The target is UPF0225 protein G7063_14840, or possibly one domain of it. Its site spans strands, loops and some helical surface, mixing aromatic side chains with acidic ones.

Target sequence: MPTTCPCGSGSPLGTCCLPILHGERPAATATELMRSRYTAYVRHDAQHVWRTWHPRTRPAELDLDDGPAWSGLTIHGATGGGPDDETGTVTFTATWDGPDGGGRMHETSRFARRAGRWFYVDGDVDEA

Starting minibinder, 63 residues: QNITKDEAVRILLKRYPRARILRVEIRPDKKDPDGGNVAVVFYLNPGLYLVAYIRERDRALRQ

In silico complex, binder last:
């Protein structure tokens, strides 16, 4: 049975985020990159998260082993970030489970395209 | 010179003043031959980047 992608797209993982995580194709839009980065967090794929973080803003190192048990992603919308754009934003809510009942975060992430590839730049987190 | 949860929070917030702290765990640092600890800080910040480590020996912050 095909595994549904954790990113919430409704598509199977193997035809949604996994090709992007495996480097078989680049994310075409900022929203696709955001979905792939979320799936990478779920799967503890630090390499994908780090490589898609803009060099100007990325942390020196990244370790996802202690990351939360992510339980959902909802994309609320995007500004720019399309196939022909150079920048864009994606607004989303992500949730996680935990021993104390879990939690949620609401973020507007900024993305930039460089040399044909989308990168996460930075964002603003608030309580939704 | 043991690190405390309160000190770990102060170090994290000095670097990320708007972070929202979820919890802190003090763990033995298996990579420290002198038996020191590491503070593991779970927090909210942009990029789904939710964990930082503060090494007790030198208070070095890494992510």
């Amino acid at each position: 049975m095909p595994t549904t992608c954790p990113c919430g797209s409704g598509s199977p993982l193997g035809t949604c985020c996994l090709p992007i995580l495996h480097g078989e194709r680049p994310a075409a839009t900022a929203t696709e990159l955001m979905r792939s980065r979320y799936t990478a967090y779920v799967r503890h794929d630090a390499q994908h998260v780090w490589r898609t973080w803009h060099p100007r803003t990325r942390p020196a190192e990244l370790d996802l082993d202690d990351g939360p048990a992510w339980s959902g992603l909802t994309i609320h919308g995007a500004t720019g970030g399309g196939p022909d754009d150079e920048t864009g934003t994606v607004t989303f809510t992500a949730t996680w489970d935990g021993p104390d009942g879990g939690g949620r975060m609401h973020e507007t992430s900024r993305f930039a395209r460089r040399a044909g590839r989308w990168f996460y730049v930075d964002g603003d987190v608030d309580e939704a | 010179q043991n690190i405390t949860k309160d000190e770990a929070v102060r170090i994290l917030l000095k670097r990320y003043p708007r972070a929202r702290i979820l919890r802190v765990e003090i763990r033995p640092d298996k990579k420290d031959p002198d038996g020191g600890n590491v503070a593991v800080v779970f927090y909210l910040n942009p990029g789904l980047y939710l964990v930082a480590y503060i090494r007790e020996r030198d208070r070095a912050l890494r992510q």

All structures and binding verdicts here are computed predictions, with no experiment behind them. Each round mutates the template, meaning the best binder so far.

## Round 1

Q: What do P46R and Q63Y do to binding?

A: They are predicted to impair it severely. In the template, loop residue P46 rests against target G123 and V125, while the binder's Q63 forms a backbone hydrogen bond with target D63. The variant cannot be placed reliably on the target. Losing proline's rigidity may unsettle the loop, but either mutation could be responsible. The template stays.

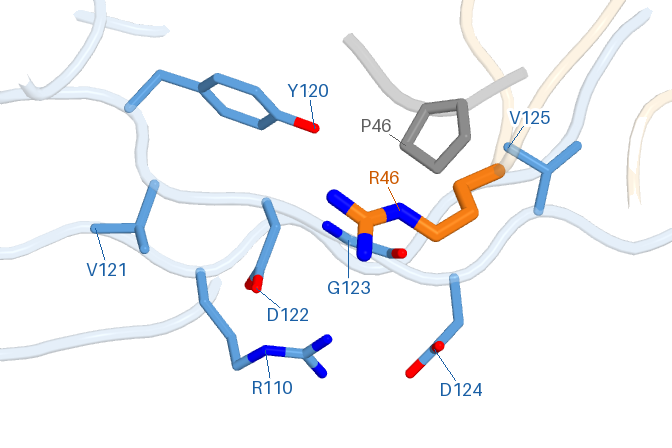
P46R laid onto the earlier pose near target G123 and V125, with the old side chain gray, the new one orange and target residues blue. Each close-up shows one of several predicted models, with close polar atoms joined by dashes; the discussion ignores those that don't recur across predictions.

## Round 2

Q: Are F42E and L48Y worth making?

A: Probably not; binding is predicted to fall. Binder F42, on strand 2, lies against target D66, and L48, on strand 3, nestles among target Y38, Y41, W70, F92 and M105. No dependable pose emerges for the variant. Glutamate might repel the aspartate, or tyrosine might crowd that largely aromatic pocket. Neither is kept.

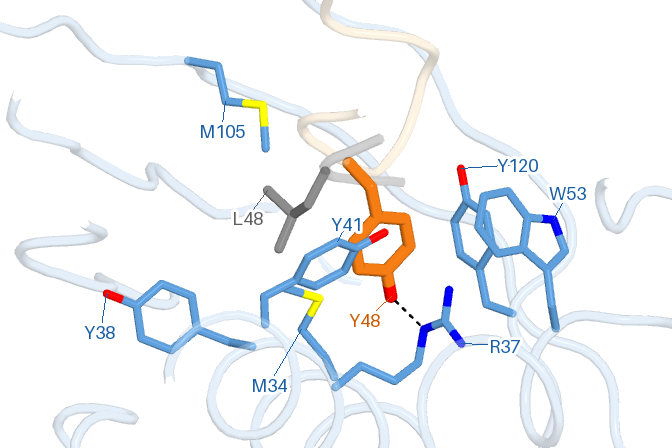
L48Y among target Y38, Y41 and M105.

## Round 3

Q: Will L44I and L48M let the binder engage the target more strongly?

A: Yes, much more strongly, by prediction. On strand 2, I44 meets target W96 and M105 just as leucine does, and M48 keeps the same pocket partners. Binder L50 even loses its contact with target P68, so the contacts do not explain the gain. Isoleucine's branching or methionine's flexibility may fit better, but neither can take sole credit. Both mutations enter the template.

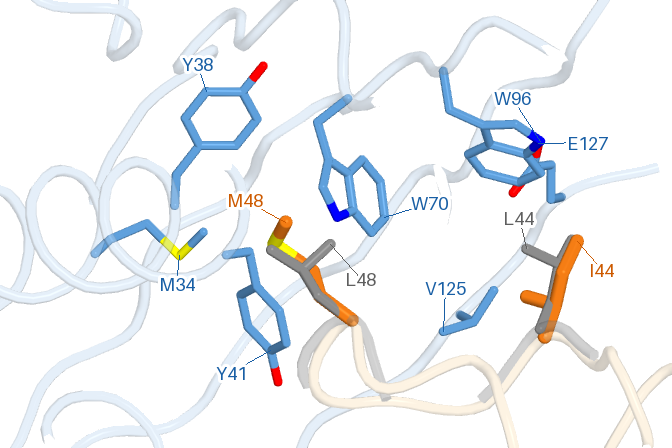
L48M and L44I with target Y38, Y41, W70 and W96.

## Round 4

Q: Is the pair R27K and Y49F affinity-enhancing, affinity-reducing or affinity-neutral?

A: Affinity-reducing, as modelled. Binder R27, on strand 1, forms a salt bridge with target D66 that the shorter lysine fails to hold. On strand 3, F49 lacks the hydroxyl for tyrosine's hydrogen bond to the target D63 backbone. It still touches target W53 and L62 but leaves Y41, D63 and L64. Even conservative swaps can remove specific interactions, and these are dropped.

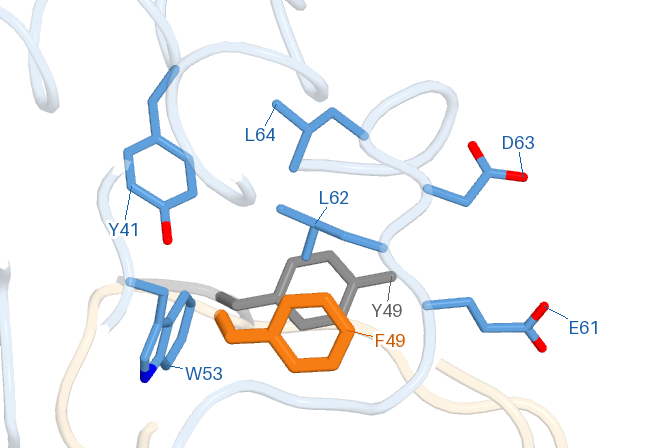
Y49F beside target W53, L62 and D63.

## Round 5

Q: How do F42I and Y53R affect binding?

A: They greatly weaken predicted binding. I42 still sits against target D66. On strand 3, R53 gains a salt bridge with target D63 but gives up tyrosine's packing and its hydrogen bond to target D66. Although some contacts form elsewhere, binder V51 leaves target D66, and binder Q63 loses its backbone hydrogen bond. The new charge pair may be poor compensation for a looser hold on this acidic loop. The template is unchanged.

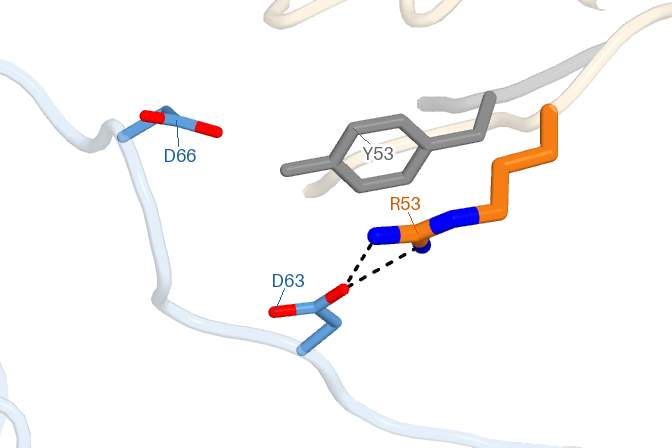
Y53R with target D63 and D66.

## Round 6

Q: Is G47I worth a try?

A: Probably not; a steep fall in binding is predicted. G47 sits in the binder loop before strand 3, where its backbone hydrogen-bonds to target Y41, E107 and Y120. With isoleucine there, no trustworthy complex is found. Glycine probably permits a close approach or a backbone bend that a branched side chain prevents. G47 stays.

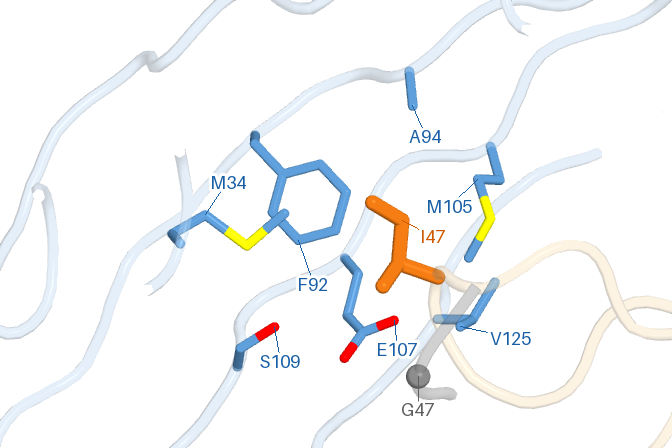
G47I laid onto the earlier pose near target F92, M105 and E107.

## Round 7

Q: Does P46V give the binder a stronger hold?

A: No, a far weaker one is expected. Proline's fit against target G123 and V125 gives way to an uncertain placement of the whole binder. Valine is also small and nonpolar, so the likely difference is proline's ring, which restrains the backbone and may position the neighbouring G47. P46 is retained.

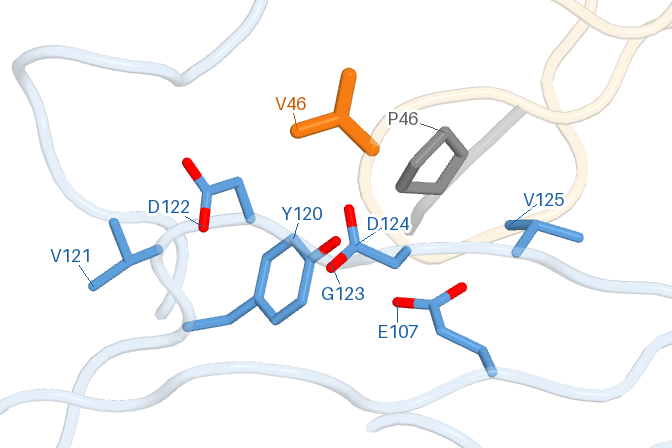
P46V beside target Y120, G123 and V125.

## Round 8

Q: How would you categorise the effect of M48G on affinity?

A: Affinity-enhancing, according to the prediction. M48 reaches into the target's aromatic pocket, whereas G48 only grazes target Y41, M105 and E107. Its neighbours gain contacts, however: binder Y49 with target W96, and binder L50 with target Y41. Removing the side chain may let strand 3 settle more favorably, outweighing the lost packing. G48 joins the template.

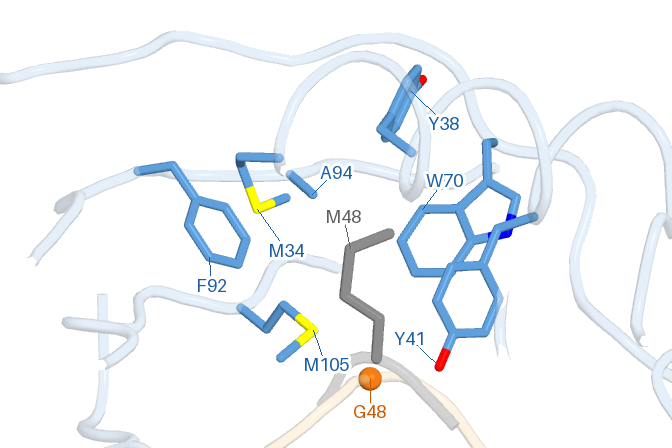
M48G among target Y38, Y41, W70, F92 and M105.

## Round 9

Q: What happens to binding with R27H and R62K?

A: It is predicted to suffer badly. Binder R27 forms a salt bridge with target D66, as R62, on strand 4, does with target D63. Neither replacement keeps a lasting contact. The binder shifts, and its Y49 leaves target W70 and W96. Histidine is shorter and mostly uncharged, while lysine lacks arginine's broad hydrogen-bonding tip, so either could loosen the grip. Both arginines stay.

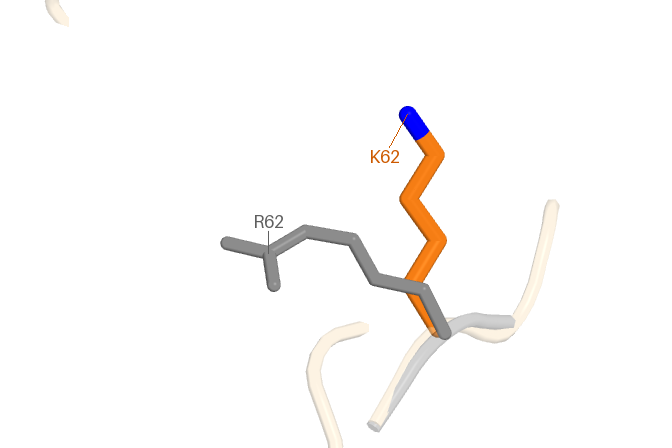
R62K, with the old binder laid onto the new pose and no target residue close enough to draw.

## Round 10

Q: Would R20E with P46I pay off?

A: Probably not; computed binding drops sharply. Binder R20, on strand 1, pairs with target E127 and hydrogen-bonds to the target R104 backbone. The variant has no reliable pose to inspect. Charge reversal could hurt, but round 7 suggests that losing P46 may be enough. The template stands.

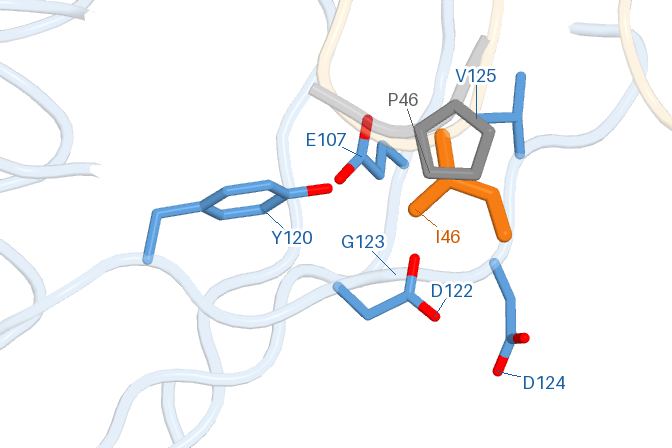
P46I laid onto the earlier pose near target G123 and V125.

## Round 11

Q: Will the binder engage more strongly with V51A?

A: No, less strongly, as modelled. V51, on strand 3, presses against target D66, which alanine hardly reaches. Binder R62 picks up a contact with target E61, apparently too little to compensate. Valine's bulk probably helps support the target's loop, since even a charged residue offers surface for packing. V51 is kept.

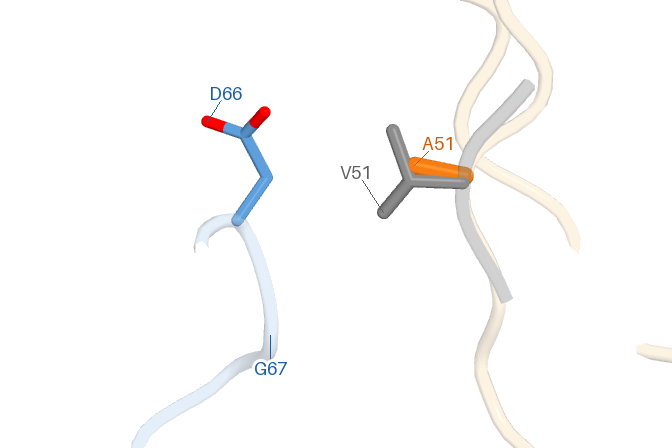
V51A next to target D66 and G67.

## Round 12

Q: Does G48F count as affinity-enhancing, affinity-reducing or affinity-neutral?

A: Strongly affinity-reducing, by prediction. Where glycine makes only glancing contact, phenylalanine meets target M34, Y38, Y41, W70 and M105. Yet the binder moves: its I44 loses target W96, its L50 loses target Y41, and its R20 loses the hydrogen bond to target R104. The rigid ring seems to fill the pocket at the expense of the surrounding fit. G48 remains.

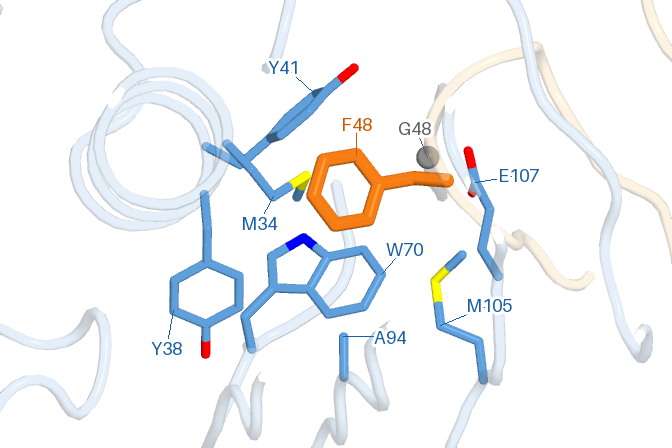
G48F among target M34, Y38, Y41, W70 and M105.

## Round 13

Q: What effect do Y16E and Y53R have on binding?

A: They are expected to impair it. Binder loop residue Y16 only brushes target P59, and E16 finds no stable partner. R53 forms salt bridges with target D63 and D66, replacing tyrosine's hydrogen bond to D66, while binder R20 loses its bond to target R104. As in round 5, complementary charge may be no substitute for tyrosine's shape, though neither round isolates Y53R. Both mutations are set aside.

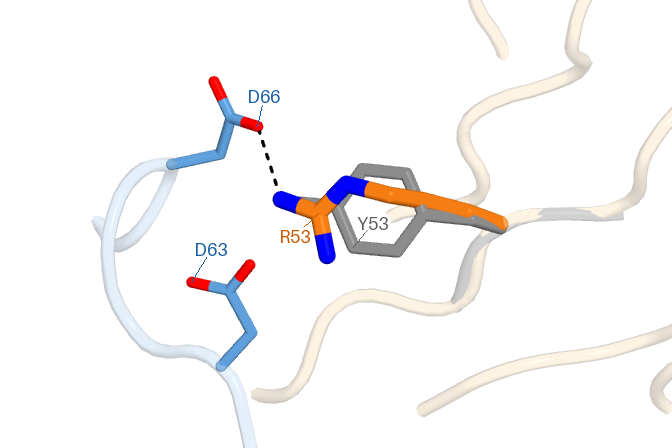
Y53R alongside target D63 and D66.

## Round 14

Q: Are Y16R and R20E worth adopting?

A: Not for binding; little change is expected. R16 skims target P59 much as tyrosine does. E20 loses arginine's links to target E127 and R104, and binder Q63 leaves target P59. Those contacts appear dispensable, unless R16 somehow compensates, which points further toward P46I as the problem in round 10. The template stays as it is.

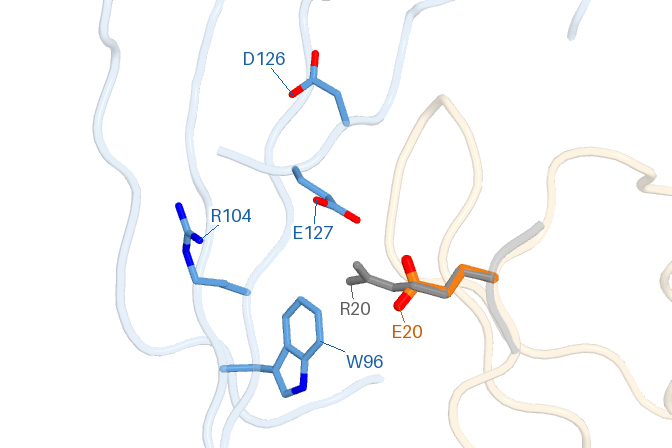
R20E near target R104 and E127.

## Round 15

Q: Do L22R and R23W let the binder grip more tightly?

A: No, the predicted grip is weaker. On strand 1, R22 lies against target W96, which leucine scarcely meets, and W23 extends arginine's contact with target P99 to P68, W96, G98 and D100. But the binder repositions, pulling its P46 off target G123 and V125. The added contacts may come at the cost of a more valuable one. Neither mutation is carried forward.

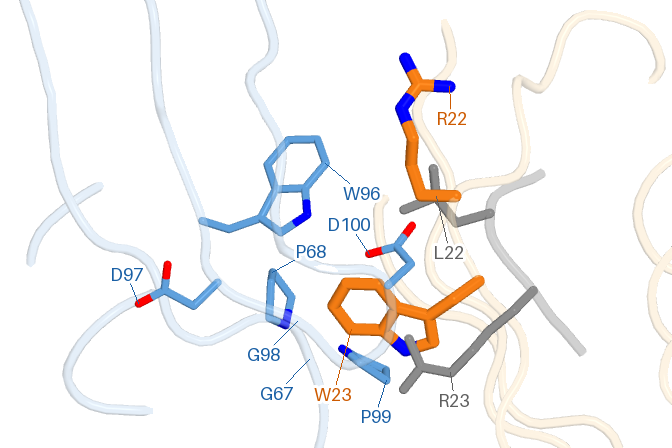
R23W and L22R with target P68, W96 and P99.

## Round 16

Q: Which affinity category fits Y53L with R62M?

A: Affinity-reducing, with a large predicted loss. In the template, Y53 hydrogen-bonds to target D66 and R62 pairs with target D63. Their nonpolar replacements hold no steady contact, the pose changes, and binder R27 loses its salt bridge to target D66. Binder Y49 also trades target W70 and W96 for Y41 and L64. The acidic loop appears to need polar partners, and the template keeps them.

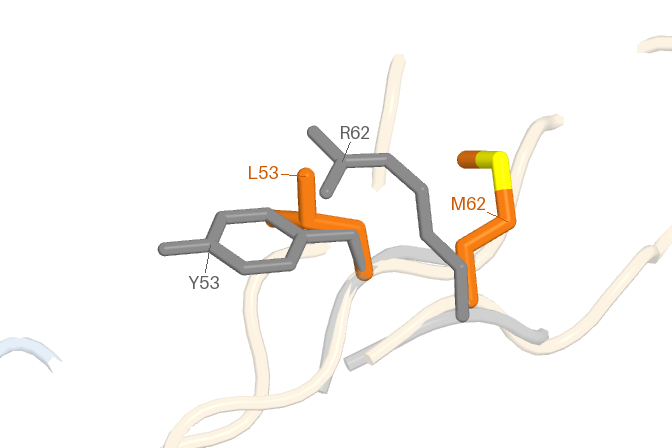
Y53L and R62M, with the old binder laid onto the new pose and no target residue near enough to draw.

## Round 17

Q: What do I44L and Y49E do to binding?

A: They are predicted to impair it greatly. Binder I44 contacts target W96 and M105, while Y49 lies against target P68, W70 and W96. The variant has no credible placement. Putting a carboxylate against those rings is probably costly, but I44L also undoes part of round 3, so the blame cannot be assigned. Neither is kept.

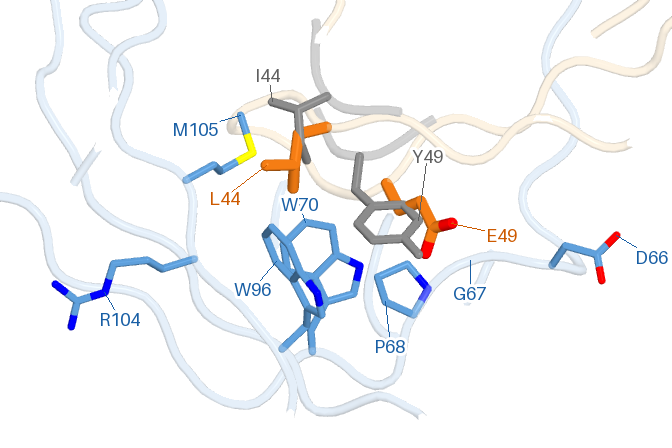
Y49E and I44L laid onto the earlier pose near target P68, W70, W96 and M105.

## What the predictions favor

The best design is the template from round 8, which carries L44I and L48G and is predicted to bind far better than the start.

Its sequence: QNITKDEAVRILLKRYPRARILRVEIRPDKKDPDGGNVAVVFYINPGGYLVAYIRERDRALRQ

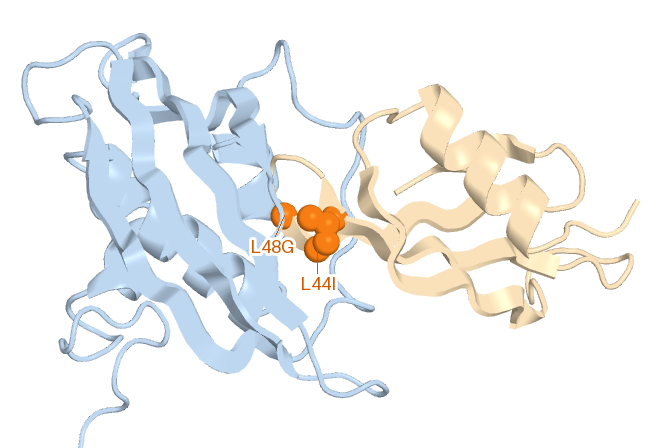
The whole final complex, with the target pale blue, the binder pale orange and side chains that differ from the start as orange spheres.

The predictions favor a binder loop with proline at 46, against target G123 and V125, and glycine at 47, whose backbone bonds to target Y41, E107 and Y120. At binder position 48, glycine does best of the residues tried. Methionine is workable there, while variants with an aromatic ring fare worse.

Around that loop, they favor nonpolar and aromatic surfaces for the target's tryptophans: isoleucine at binder position 44 against target W96 and M105, and tyrosine at 49 against target P68, W70 and W96. For the target's acidic D63 and D66, the preferred binder offers arginines at 27 and 62, a hydrogen-bonding tyrosine at 53 and valine's bulk at 51. Apart from V51, these preferences rest on paired mutations and are less certain.

Binder positions 16 and 20 look more forgiving. The changes to avoid are replacing the proline or glycine of the loop, taking polar partners away from the target's aspartates, and adding bulk that gains local contacts while displacing the rest of the binder.